The target was a GNAT-family acetyltransferase from Methanosarcina acetivorans: MIDMFPMEKGEEQETYELIVRVFHKYVAPVYSENGVARFLGMLSPEGLSEMNNGKNSFVIVARDQSKIIGMISVINDSHIALFFVSPRYQGKGIGKNILDEAIKNCLNRNPELSAVTVSSSPNSKSFYEEAGFEVIGNEINEEGLRFTPMRKLLRQ

The starting design was a 76-residue minibinder: GKEEERELLLFLMKSARINLKQQLDRIKRERERVKKEGGGILTYEEIFYFLSQEVFVKRRFKRKMKSLKRKLKELN

Structure prediction before any mutation:
């Protein structure tokens, strides 16, 4: 049974550790050391706390009993900033459920929202396309990080 | 296991060292740009600003490395 809730005070370190473990094993090997260092240099438990307590941002965690197994963060109440799911839980629809919960939360916070956006890694592009996102620009390679801007239009 | 955790900690330490160099290089480039735009000199306030940025980045790095080294030690 997977529960999805806003990240609570005290969960920042565990959420951070989920991100770094998934990143280290499955993401870092396909990026340059410089890109890896830039991503990890921007990531911290304190930064996750600031994001979760921000005026227009939030963090949702997915928990299997006592363990955090997935997370998603949103900034500007509309832009997916971080999205990580433990590999053991991938391919079971859990990522889609986390994404749907985040979008629901965006709409609760801004009922007039017309779209959500993401800067997709190459490996996540098909996931977002299946979730109804469309590419809205060319792939960007910036300081060793590669991403493609994508957007999902919400019902108006 | 212990081996996987050790590998993760070493990875994070290596990445932190690279990030420190990236941040110091950024500060150096910005300092040189400001100096060039200012006719080859820096004002006293500019000198203080860039020294403060360097101190902040180095202190943050030292704290991160201390934490990682402590965790690595505890695995043994």
């Amino acid at each position: 049974m997977i529960d999805m809730f806003p990240m609570e005070k005290g969960e920042e370190q565990e959420t951070y550790e989920l991100i770094v473990r998934v990143f280290h094993k499955y993401v870092a090997p396909v990026y340059s050391e410089n890109g890896v260092a830039r991503f990890l240099g921007m990531l911290s438990p304190e930064g996750l706390s600031e994001m979760n307590n921000g005026k227009n941002s939030f963090v949702i965690v997915a928990r299997d009993q006592s363990k955090i197994i997935g997370m998603i963060s949103v900034i500007n109440d509309s832009h997916i900033a971080l999205f990580f799911v433990s590999p053991r839980y991938q391919g079971k629809g859990i990522g889609k459920n986390i994404l749907d919960e985040a979008i629901k939360n965006c709409l609760n916070r801004n009922p007039e929202l017309s779209a959500v956006t993401v800067s997709s890694s190459p490996n996540s592009k098909s996931f977002y396309e299946e979730a109804g996102f469309e590419v809205i620009g060319n792939e960007i390679n910036e300081e060793g990080l590669r991403f493609t801007p994508m957007r999902k239009l919400l019902r108006q | 296991g212990k081996e996987e955790e050790r590998e993760l900690l070493l990875f994070l330490m290596k990445s932190a060292r690279i990030n420190l160099k990236q941040q110091l290089d950024r500060i150096k480039r910005e300092r040189e740009r400001v100096k060039k735009e200012g006719g080859g000199i820096l004002t006293y306030e500019e000198i203080f600003y860039f020294l403060s940025q360097e101190v902040f980045v180095k202190r943050r790095f030292k704290r991160k490395m201390k934490s990682l080294k402590r965790k690595l030690k505890e695995l043994n």

The site lay on helices of the target and was contacted mainly by the binder's first helix. Nonpolar target residues, including V20, F23, A28, V36, A37 and L40, were flanked by the polar R21, H24, E33 and N34. Every structure, gain and loss described here was computed, not measured. Each mutant was made from, and compared with, the best design so far, termed the incumbent.

The first mutant, I18Y/Q22W/K71S, replaced I18, which lay against target E33 and A37; Q22, which hydrogen-bonded to the backbone of target N34; and K71, in the second helix, which grazed target Q13 and E17. It underperformed in silico. The pose shifted, with Y18 on target A37 and L40, W22 on G41 and M42, and S71 disengaged. The larger rings may have displaced the helix.

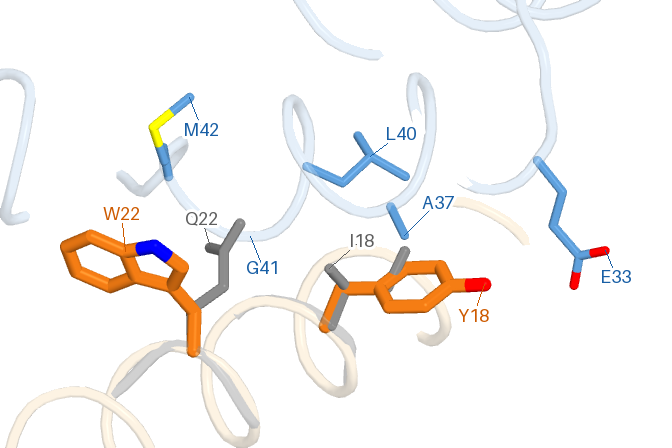
I18Y/Q22W near target E33, A37, L40, G41 and M42, with the old binder superposed on the new pose (old side chains gray, new orange, target blue). Each close-up shows one of several predicted models, with close polar atoms joined by dashes; a bond that most other predictions lack is treated as absent in the text.

L12M/K14M altered a leucine resting on target V20 and a lysine paired with target E33. The predicted loss was large, and the model could not place the binder with confidence. Methionine cannot form the salt bridge, which may have contributed.

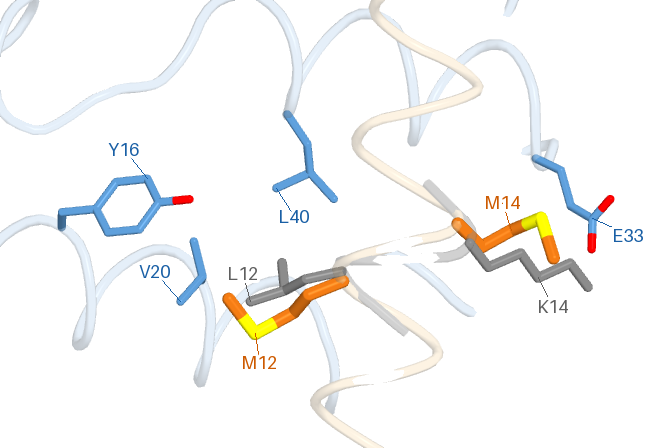
L12M/K14M, superposed on the incumbent's pose, near target Y16, V20, E33 and L40.

L8A/L12I changed the leucines touching target R21 and H24 (L8) and V20 (L12). It was predicted to be strongly deleterious, leaving no reliable pose. Alanine probably fell short of the target, and β-branched isoleucine favors helices less than leucine does.

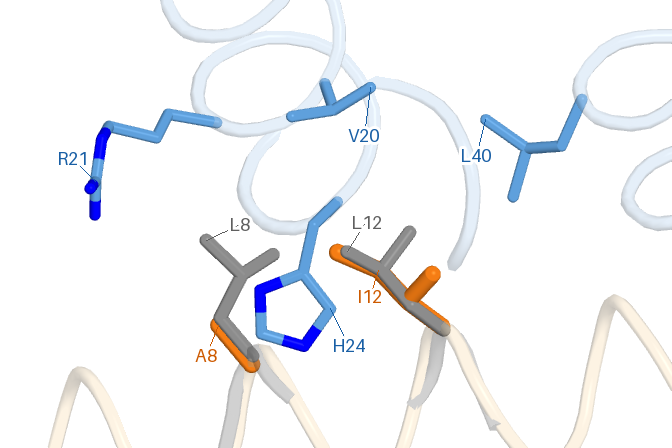
L8A/L12I, superposed on the incumbent's pose, near target V20, R21, H24 and L40.

E7D/I18V shortened E7, marginally in contact with target H24, and I18, on target E33 and A37. This mutant was less likely to bind, by the model. Both positions kept their partners, so the contacts did not explain the loss.

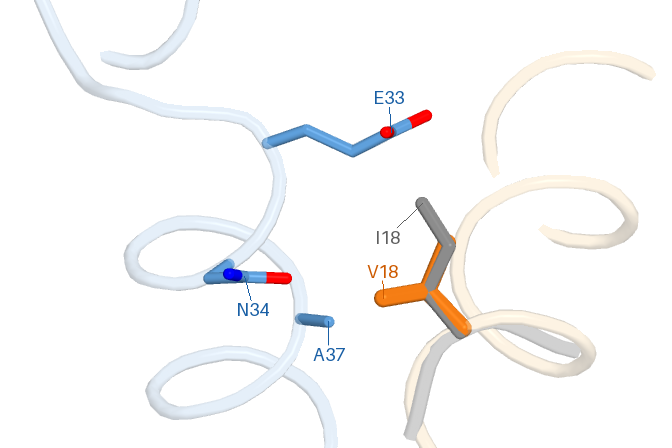
I18V beside target E33, N34 and A37.

F11W/N19Y changed F11, nestled among target F23, H24, A28, V36 and L40, and N19, which touched target A37 and hydrogen-bonded to its backbone. The mutant outperformed in silico and became the incumbent. W11 kept the same neighbors, Y19 traded the hydrogen bond for packing on target A37, R38 and G41, and L12 now reached target L40. Both larger rings plausibly buried more surface, although their contributions were not separated.

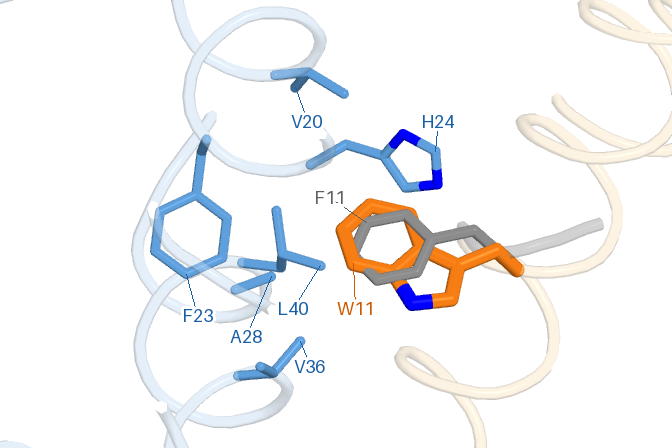
F11W among target V20, F23, H24, A28, V36 and L40.

S15W/Q22L replaced a serine that only brushed target V36, A37 and L40, and the glutamine bonded to target N34. A large predicted loss followed, with no dependable pose. Tryptophan may have been too bulky for this space, and leucine could not supply the hydrogen bond.

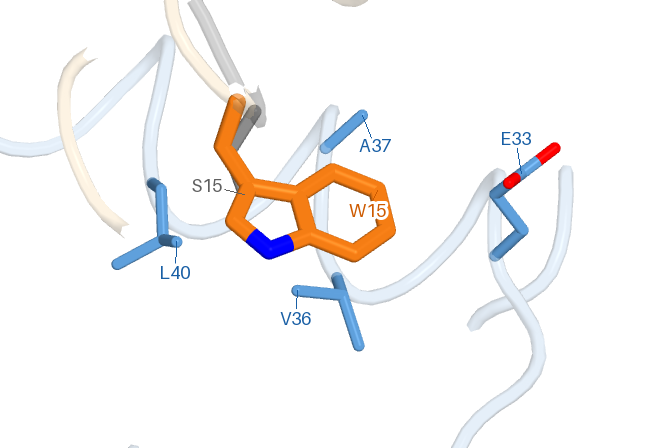
S15W beside target E33, V36, A37 and L40.

L8A/I18F removed the leucine on target R21 and H24 and enlarged the isoleucine on target A37. The mutant underperformed severely in silico and could not be docked confidently. Its resemblance to the earlier L8A mutant suggested that position 8 needed bulk, though neither isolated that mutation.

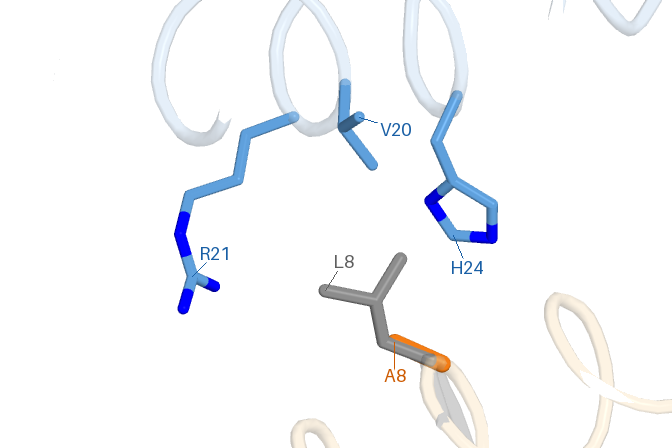
L8A, superposed on the incumbent's pose, near target V20, R21 and H24.

E5N/L8E/S15K altered E5, which formed a salt bridge with target R21; L8, on target R21 and H24; and S15, at the edge of target V36, A37 and L40. It was far less likely to bind, by the model, and its placement was uncertain. Besides removing an ion pair, it probably brought charges against nonpolar surface, where shedding water is costly.

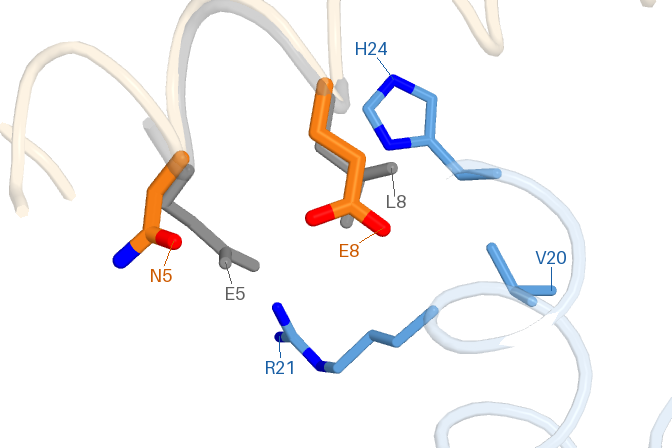
L8E and E5N, superposed on the incumbent's pose, near target V20, R21 and H24.

W11T/Y19F/K71H changed the tryptophan in the target's F23–V36–L40 pocket, the tyrosine on target A37, R38 and G41, and the lysine near target Q13 and E17. The prediction was strongly deleterious. T11 touched only target H24, F19 kept the tyrosine's partners and added M42, and H71 made no lasting contact. The emptied pocket was the likeliest cause.

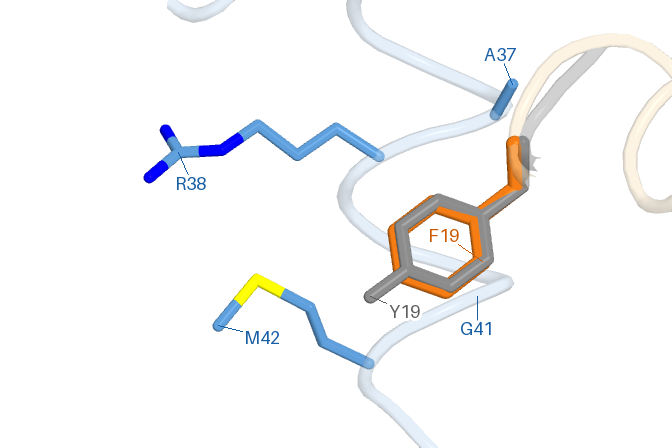
Y19F beside target A37, R38, G41 and M42.

E5Y/W11L replaced the partner of target R21 and the same pocket tryptophan. The mutant underperformed in silico. Y5 left the interface, and L11 retained target H24 and L40 but not F23, A28 or V36. Leucine apparently filled the pocket only partly, and the missing salt bridge may have added to the cost.

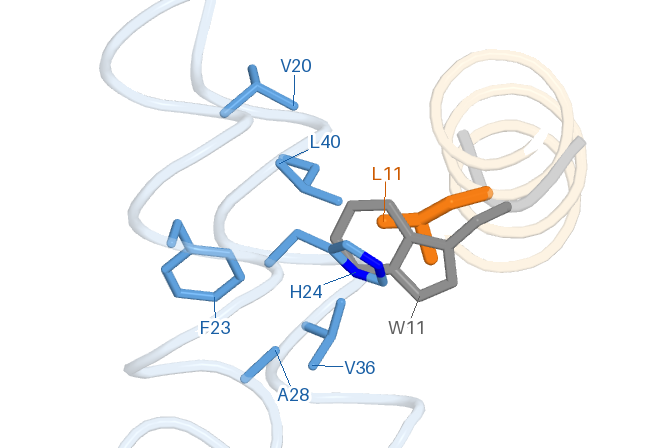
W11L among target V20, F23, H24, A28, V36 and L40.

L8E/W11V/K64R changed the leucine on target R21 and H24, the pocket tryptophan, and a second-helix lysine hydrogen-bonded to target Y16. The predicted loss was severe, and no trustworthy pose emerged. Shrinking position 11 while charging position 8 presumably removed much of the hydrophobic contact.

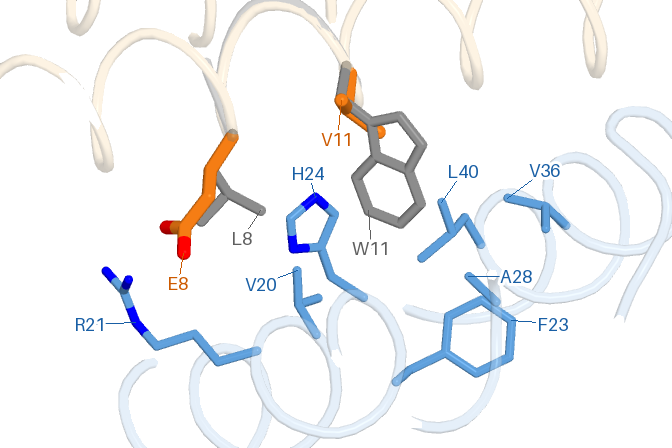
W11V and L8E, superposed on the incumbent's pose, near target V20, R21, F23, H24, V36 and L40.

S15H/F48Y altered the serine skimming target V36, A37 and L40, and a second-helix phenylalanine with no persistent target contact. The pair was predicted to be beneficial and was carried forward. H15 packed against all of those target residues, while Y48 stayed off the interface. A compact ring probably filled the space serine had left, although an indirect effect of Y48 could not be excluded.

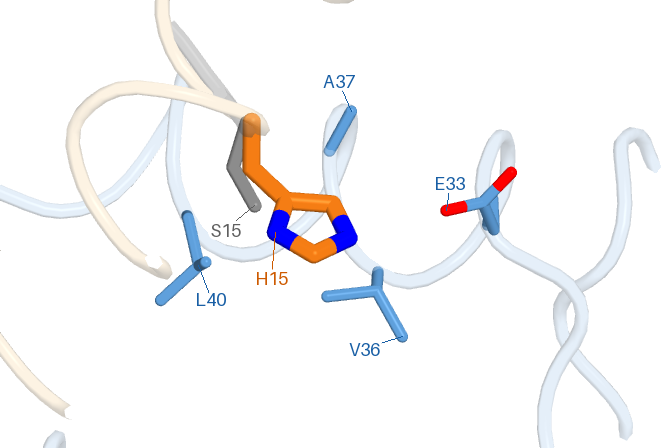
S15H beside target E33, V36, A37 and L40.

E5R/Y19W reversed the charge paired with target R21 and enlarged the ring on target A37, R38 and G41. The mutant was much less likely to bind, by the model. R5 made no stable contact, L8 also lost target R21, and W19 kept only G41. Charge repulsion and a poorly fitting indole were both plausible causes.

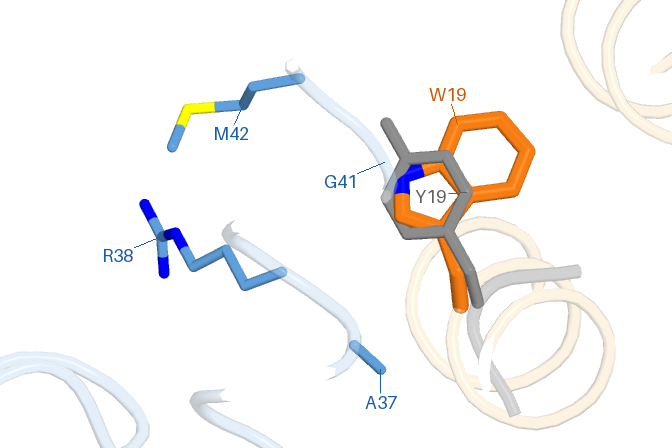
Y19W beside target A37, R38, G41 and M42.

L8F/L12W/K71R changed L8, on target R21 and H24; L12, on target V20 and L40; and K71, loosely near target Q13 and E17. A predicted gain made this the incumbent. F8 added target V20, W12 lay on Y16 and V20, and R71 formed a salt bridge with E17, despite approaching the like-charged R21. H15 also took over the contact with target E33 from I18. Broader aromatic packing and the new ion pair may both have helped.

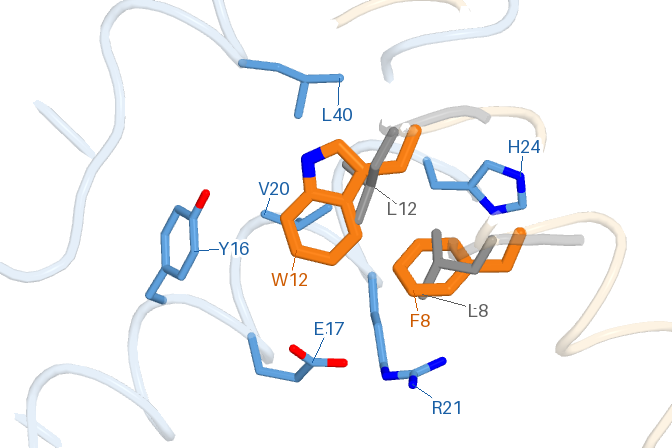
L8F/L12W near target Y16, E17, V20, R21, H24 and L40.

Y19M/K64E replaced the tyrosine on target A37, R38 and G41 and the lysine bonded to target Y16. It was predicted to be deleterious. E64 still bonded to target Y16, but M19 moved to L40 and G41, while W11 lost L40 and H15 lost both A37 and L40. Despite new hydrogen bonds elsewhere, the central packing appeared to have loosened.

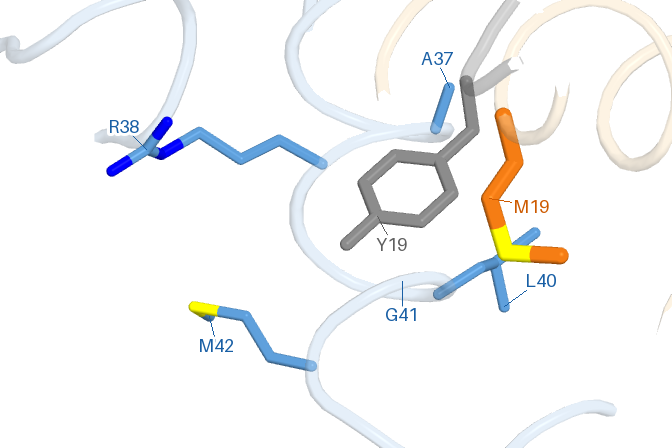
Y19M beside target A37, R38, L40, G41 and M42.

H15Q/Y19H altered the histidine on target E33, V36, A37 and L40, and the neighboring tyrosine on A37, R38 and G41. The mutant underperformed markedly in silico. Q15 kept only target V36 and L40, H19 kept only G41, and binder R60 lost its hydrogen bond to the G41 backbone. Neither substitute covered target A37, a possible reason for the decline.

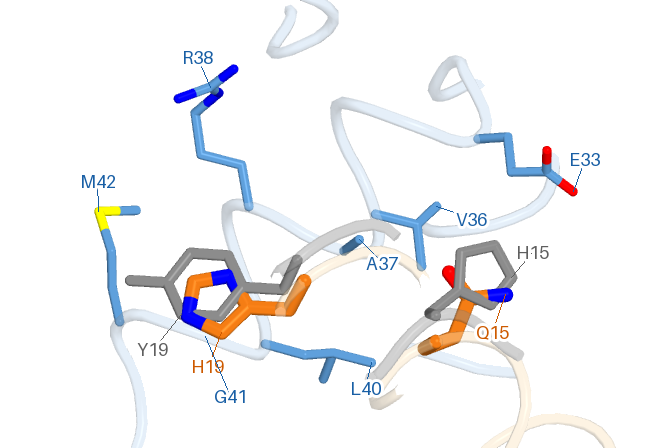
H15Q/Y19H near target E33, V36, A37, R38, L40 and G41.

H15Q/Q22N/R60N changed that histidine together with Q22 and R60, which bonded to the backbones of target N34 and G41, respectively. The result was a large predicted loss. Q15 again missed target E33 and A37, N22 still bonded to N34, N60 disengaged, and binder K64 released target Y16. Both H15Q mutants thus lost the histidine's wider packing and the bond from position 60, so either could have mattered.

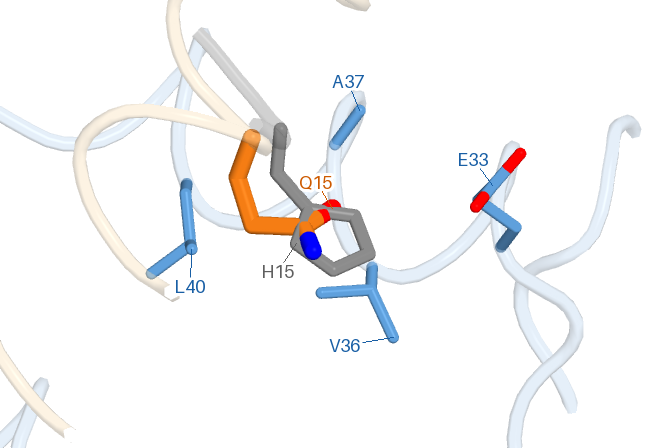
H15Q beside target E33, V36, A37 and L40.

F8L/Y19N restored the starting residues in place of the rings on target V20, R21 and H24 (F8) and A37, R38 and G41 (Y19). It was less likely to bind, by the model. L8 lost target V20, N19 regained the A37 backbone bond but lost R38 and G41, and R60 released G41. The recovered hydrogen bond apparently did not compensate.

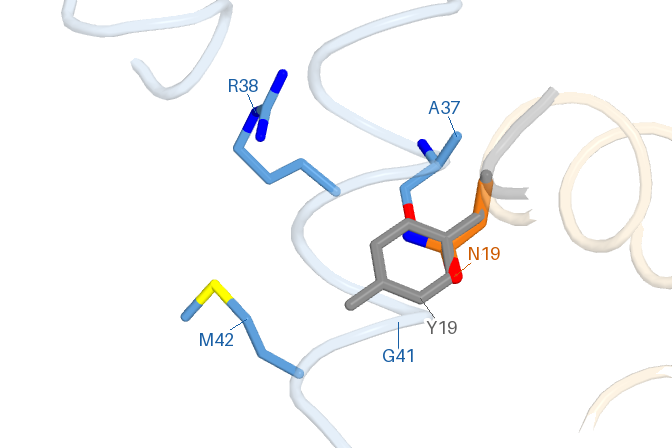
Y19N beside target A37, R38, G41 and M42.

The best design carried L8F/F11W/L12W/S15H/N19Y/F48Y/K71R. It far outperformed the starting design in silico, with a confidently predicted interface: GKEEEREFLLWWMKHARIYLKQQLDRIKRERERVKKEGGGILTYEEIYYFLSQEVFVKRRFKRKMKSLKRRLKELN

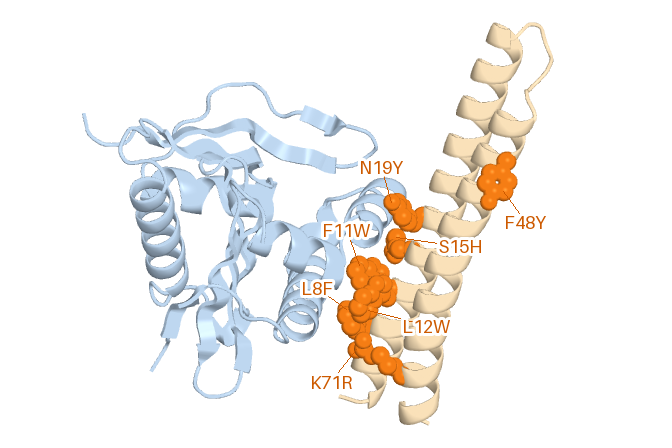
The final complex, with the target pale blue, the binder pale orange and the mutated side chains as orange spheres.

For this target, the predictions favored an aromatic face along the binder's first helix. Position 11 suited a large ring, best tryptophan, in the pocket around target F23, H24, A28, V36 and L40. Phenylalanine at 8 and tryptophan at 12 covered target V20 and its neighbors. Position 15 favored a compact histidine against target V36, A37 and L40, and position 19 a tyrosine across A37, R38 and G41, with I18 retained alongside. Around this core, the favored design kept salt bridges from E5, K14 and R71 to target R21, E33 and E17, and hydrogen bonds from Q22, R60 and K64 to target N34, G41 and Y16, respectively.

The predictions disfavored alanine or glutamate at 8, nonaromatic residues at 11, tryptophan, lysine or glutamine at 15, rings at 18, tryptophan at 19 or 22, and loss of the acid at 5. Because every mutant combined mutations, these preferences remained inferences.